Side-chain changes in a nanobody against an anti-sigma factor antagonist

The starting design is a 118-residue nanobody modelled against a largely helical surface of an anti-sigma factor antagonist from Dermacoccaceae. Every structure and every effect on binding here is a computer prediction, not a measurement.

Target: MKDCPGDATDLTPKGPPVTDLDITGTDEGDFTVVRLVGDVDVSAAARLRDGLGRLITAPDEKVLVDLTDVPFLDSTGLGVLVARLKQLRQGGGDLGLVVPSERLMRNLRITGLDRVFNVYGSVREAVSGK

Starting nanobody: EVQLVESGGGLVQPGRSLTLSCAASGFKVSGQNLGWYRQAPGKQRELVAAIIFGLTYYADSVKGRFTISRDNAKNSIYLQMNSLRPEDTALYYCARIYFEGGDPKVVWGQGTQVTVSS

This is the structural model for those sequences.
Amino acid sequence: MKDCPGDATDLTPKGPPVTDLDITGTDEGDFTVVRLVGDVDVSAAARLRDGLGRLITAPDEKVLVDLTDVPFLDSTGLGVLVARLKQLRQGGGDLGLVVPSERLMRNLRITGLDRVFNVYGSVREAVSGK
Amino acid sequence: EVQLVESGGGLVQPGRSLTLSCAASGFKVSGQNLGWYRQAPGKQRELVAAIIFGLTYYADSVKGRFTISRDNAKNSIYLQMNSLRPEDTALYYCARIYFEGGDPKVVWGQGTQVTVSS
């Protein structure tokens, strides 16, 4: 098998050429706020798990996952969030969701996850005590 | 074809117990998102208990009294209902929750009536 790339100097590792899920964290009041930007699907699941693991450092942490800039969230992504919720509640913490999207909120209602997670319309709403 | 068939409902006195059963066909219950919902007269259908992504959930009104379980060998889901109250009177539905893309869908059974009355 002959595989001749036209680039004889291509020894540098390259990151993925596509836009990955962006995961950032900030502290706001008593919450660690994890902001997600991009689609959360099977291809992003490992990145989401790893990002949550890095940003959530205590078992009793109060976490908000901000879904404002998440246009697509599938069952794989939801499963990752539920697993972290379970872990945090076992430690005395919690994981809430910021869900301004009516479509995503309706999906949470259909599955009952709107009763499982604490859900807010904005980070400000959650931080102010609901 | 995917089917869910509930059984075990009936008329019971307050304080008594019932076990609801749901036989599934057309899919394996193992690893699935599954729930029990109920609808009382004049009310919206509400989630009572669920196994969703490995998390067991109970509505506040039933915590400590109801237990959801799954038997993979019998391909069945159960709801053990203890210390029944008149407000538990409802049509109870077994449900499978699945996703098409990012959109959840629910397959319902036919329902089984539970009436709690002295």

Residues are numbered sequentially along each chain, not by an antibody scheme. In the binder's CDR2, I52, F53, L55 and Y57 cover the target's S75 to K86 helix and its L113 to V116 stretch. CDR3 meets target S75, L78 and the helix running from R103 to T111, while framework Y37 and L47 reach target I110 and G112. Each variant is made from the baseline, the best design so far, and compared with it.

Problem. Binder P104, in CDR3, rests against target N107, I110 and T111. Should P104L be considered a gain-of-binding variant?

Solution. No, it is predicted to lose a great deal of binding. The variant cannot be placed reliably on the target, so its contacts are unknown. Leucine may be too bulky here.

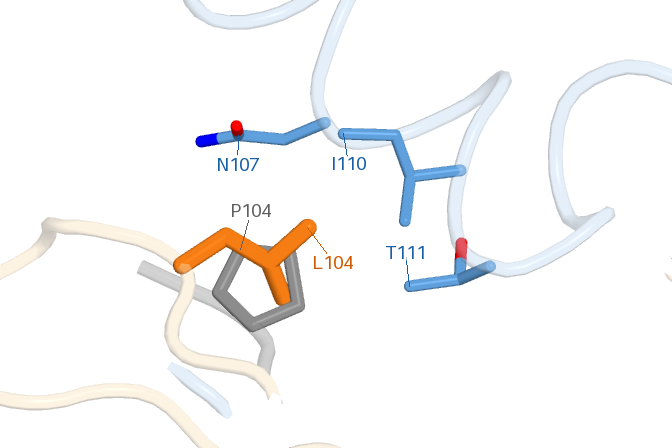
P104L beside target N107, I110 and T111, with the old side chain gray, the new one orange and target residues blue. Here and below, any dashes link polar atoms that lie close in one sampled model; the text counts only contacts that most of the models share.

Problem. Binder L55, in CDR2, lies against target V82 and K86. Would L55G be expected to raise or lower binding?

Solution. Lower it, most likely by a wide margin. No trustworthy binding arrangement emerges. Glycine removes a nonpolar contact and adds flexibility, which this version of the loop may tolerate poorly.

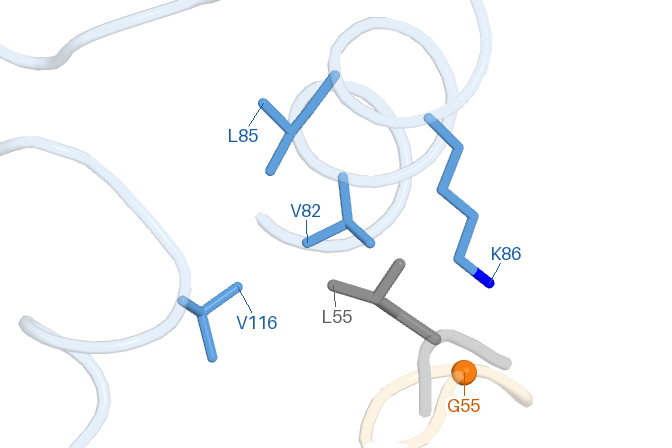
L55G near target V82, L85, K86 and V116.

Problem. Binder F99, in CDR3, contacts target S75, L78 and T111. Briefly, what does F99W do to binding?

Solution. It improves predicted binding and enters the baseline. W99 keeps those partners and adds target L113, suggesting that the larger ring better fills the space between helices. Elsewhere, binder Y37 hydrogen-bonds to the backbone of target T111, the binder's G54 backbone bonds to target K86, and binder L55 reaches target L85.

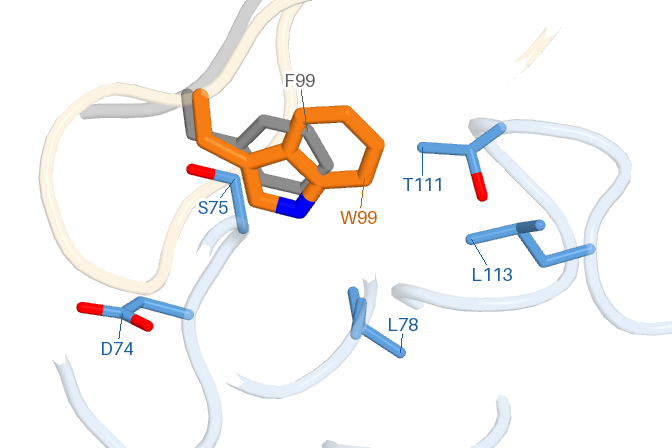
F99W among target D74, S75, L78, T111 and L113.

Problem. Binder L55 now touches target V82, L85 and K86. Does L55A leave binding better or worse than the baseline?

Solution. Worse, by prediction. Alanine only grazes target V82 and K86. In this baseline, a methyl group seems too small to replace leucine's packing.

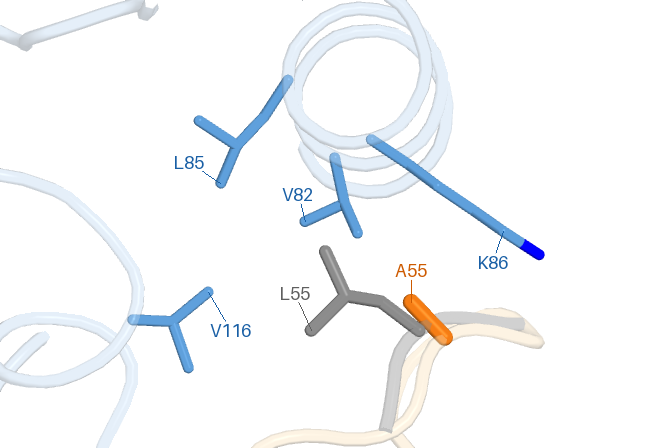
L55A with target V82, L85, K86 and V116.

Problem. Binder F53, in CDR2, lies across target S75, L78, G79 and V82. Is binding gained or reduced with F53Y?

Solution. Predicted binding is sharply reduced. Tyrosine hydrogen-bonds to the backbone of target S75 and keeps the other contacts, but binder W99 loses target L113. Fitting a hydroxyl into this snug, mostly nonpolar site may cost more than the bond repays.

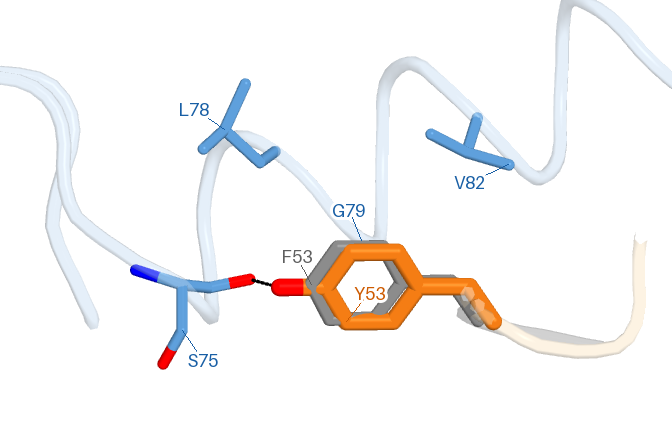
F53Y against target S75, L78, G79 and V82.

Problem. Binder D103, in CDR3, forms a salt bridge with target R103. How does D103W fare compared with the baseline?

Solution. It fares far worse in the prediction. Tryptophan merely brushes target R103 and N107. The backbone bonds from binder G102 to target N107 and binder G54 to target K86 disappear, as does binder L55's contact with target L85. Lost charge pairing and added bulk may both contribute.

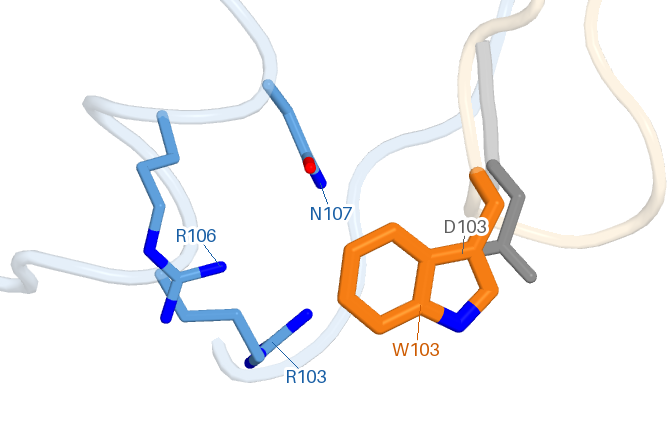
D103W near target R103, R106 and N107.

Problem. L55I alters the shape of the CDR2 side chain touching target V82, L85 and K86. Should it count as a gain-of-binding mutation?

Solution. No, it is expected to lose binding. Isoleucine retains target V82 and K86 but misses L85. Binder W99 gains target D74, while binder L47 loses target G112 and binder G54 loses its bond to target K86. Branching nearer the backbone may suit this loop less well.

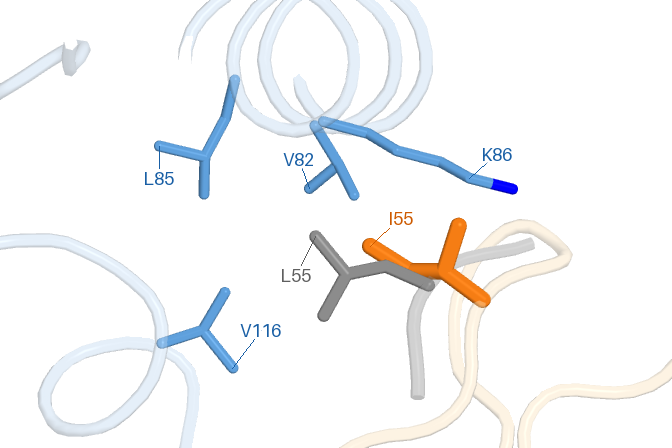
L55I beside target V82, L85, K86 and V116.

Problem. With W99 in place, binder P104 still meets target N107, I110 and T111. Would P104L raise or lower binding on this baseline?

Solution. It is predicted to lower it greatly. Leucine touches the same residues, but binder Y37's hydrogen bond moves from target T111 to I110. Binder F53 gains target L113, while binder L47 loses target G112 and binder G54 its bond to target K86. These shifts do not clearly explain the loss, though crowding is plausible.

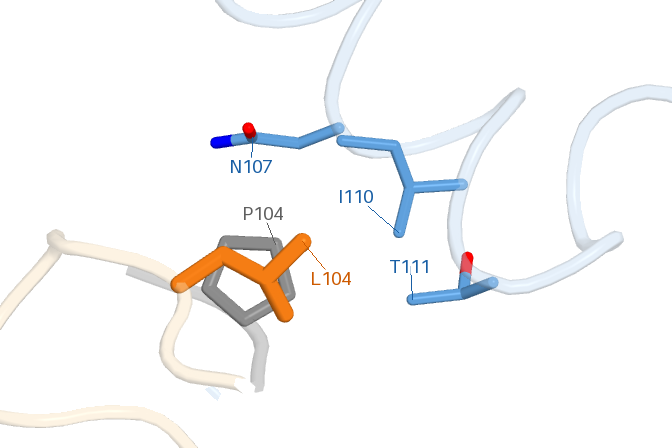
P104L with target N107, I110 and T111.

Problem. Binder W99 spans target S75, L78, T111 and L113. In short, how does W99P affect binding?

Solution. It severely impairs predicted binding and leaves no dependable model of the complex. Proline removes the broad aromatic surface and restricts the backbone, and either could unsettle CDR3.

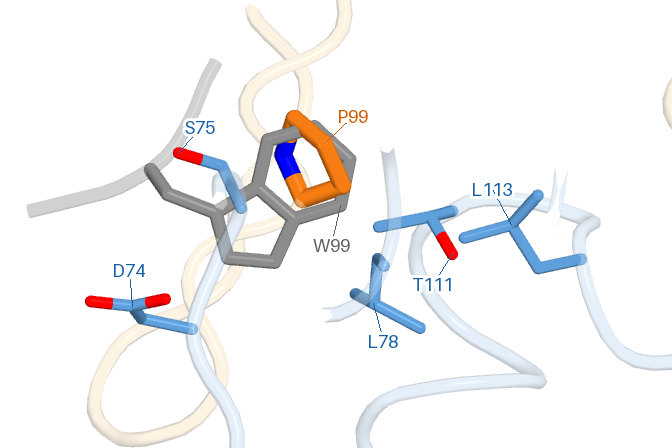
W99P laid onto the earlier design's pose, with target D74, S75, L78, T111 and L113.

Problem. Binder V106, in CDR3, contacts target I110. Is binding better or worse with V106F?

Solution. Better, as computed, making the baseline F99W+V106F. Phenylalanine also contacts target I110, perhaps covering it more fully. Binder F53 gains target L113, binder W99 gains target D74, and binder Y37's bond moves from target T111 to I110. Binder L47 loses target G112, and binder G54 its bond to target K86. Similar shifts accompany P104L, so they are unlikely to explain the gain alone.

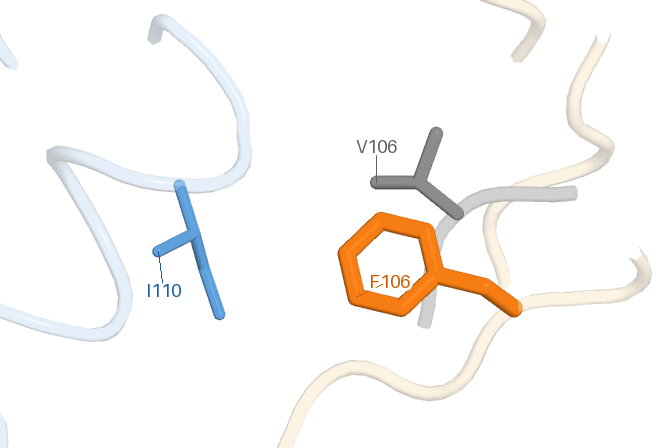
V106F next to target I110.

Problem. Binder Y57, in CDR2, now leans on target G112 and R115. Is binding gained or reduced with Y57A?

Solution. Gained, in the prediction, and Y57A joins the baseline. Alanine keeps only target G112, while binder L55 reaches target V116. Removing the ring may let the loop settle more comfortably.

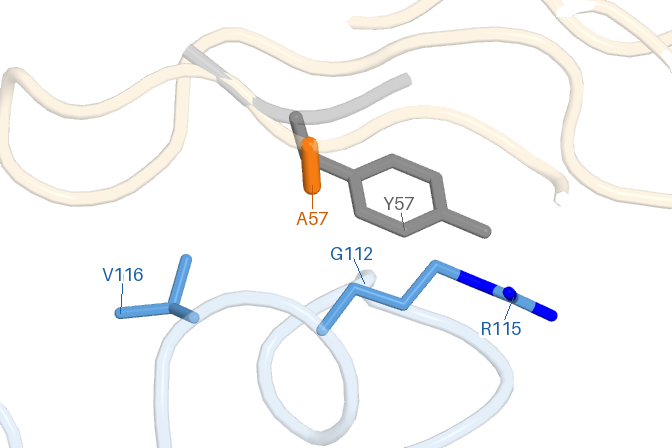
Y57A near target G112, R115 and V116.

Problem. Binder P104 sits against target N107, I110 and T111. How does P104A fare?

Solution. About equally in the model, so proline stays. Alanine touches target I110 and makes a backbone hydrogen bond to target N107, while binder I97 picks up target T111. Taken with P104L, this suggests that compactness matters more than the proline ring.

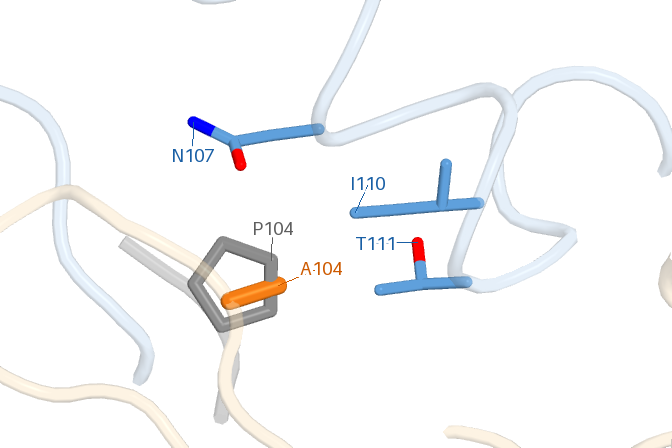
P104A beside target N107, I110 and T111.

Problem. Binder G54, in CDR2, has only glancing contact with target K86. Is G54Q a gain-of-binding variant?

Solution. No, its predicted effect is neutral, and glycine is kept. Glutamine also just skims target K86, so its extra atoms apparently find little to do.

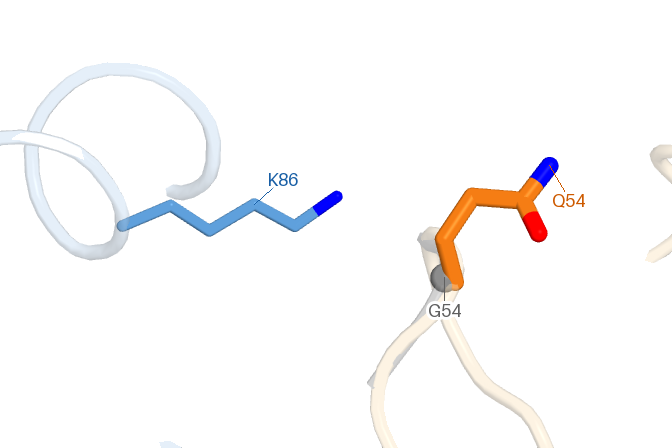
G54Q next to target K86.

Problem. Binder G101, in CDR3, scarcely reaches target F72 and D74. Would G101W be expected to raise or lower binding?

Solution. Neither; it would likely leave binding about unchanged, and the baseline stands. Tryptophan only brushes target F72 and R103. A large ring probably offers little without a surface to settle against.

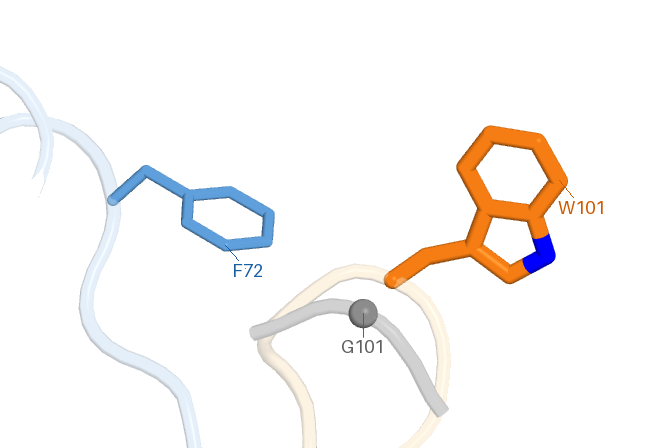
G101W near target F72.

Problem. Binder L55 now contacts target V82, K86 and V116. Briefly, what does L55A do on this baseline?

Solution. It has little computed effect, and leucine stays. Alanine keeps target V116, and the binder's G54 backbone regains its bond to target K86. The earlier penalty is gone, perhaps because CDR2 now sits differently. V106F and Y57A have both entered since that comparison, so neither alone can be credited.

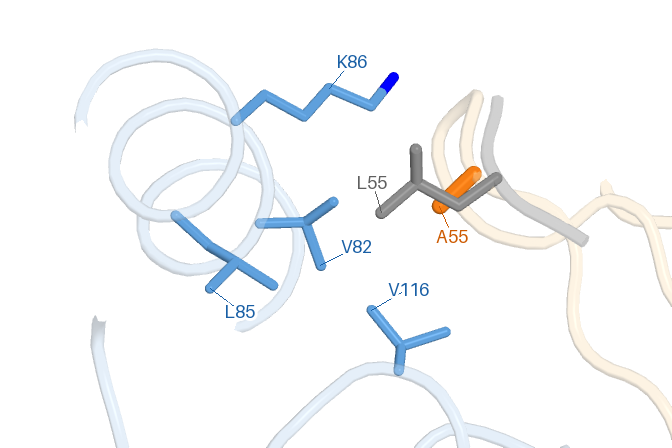
L55A among target V82, L85, K86 and V116.

Problem. Binder I52, in CDR2, rests on target L113. Does I52M leave binding better or worse?

Solution. Neither; predicted binding looks about equal, and isoleucine is retained. Methionine touches target T111 as well as L113, but its greater flexibility may offset the added contact.

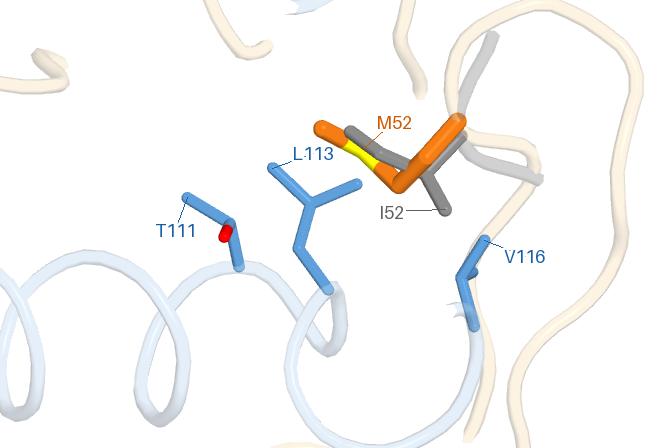
I52M with target T111, L113 and V116.

The best design overall is F99W+V106F+Y57A. It is predicted to bind far better than the start, with a confidently modelled interface.

Final nanobody: EVQLVESGGGLVQPGRSLTLSCAASGFKVSGQNLGWYRQAPGKQRELVAAIIFGLTAYADSVKGRFTISRDNAKNSIYLQMNSLRPEDTALYYCARIYWEGGDPKFVWGQGTQVTVSS

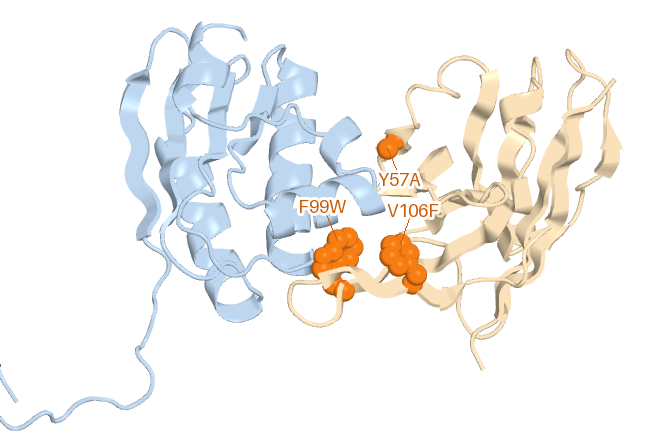
The whole final complex, with the target pale blue, the binder pale orange and side chains that differ from the start as orange spheres.

Against this target, the predictions favor an aromatic core on the binder. W99 bridges target L78, T111 and L113, F53 lies along the helix from target S75 to V82, and F106 covers target I110. Around that core they favor an acidic binder D103 facing target R103. The final model also pairs binder D60 with target R115, and has hydrogen bonds from binder Y37, Y58 and G102 to target I110, R115 and N107, respectively.

The predictions also favor compact residues at two binder positions: alanine at 57, and proline or alanine at 104. Leucine is the most dependable choice tried at binder position 55, although alanine matches it in the final setting. Binder position 52 accepts isoleucine or methionine, and the larger residues tried at 54 and 101 add no clear benefit. The binder changes they argue against are a hydroxyl on the ring at 53, glycine or isoleucine at 55, proline at 99, tryptophan in place of the charge at 103, and leucine at 104.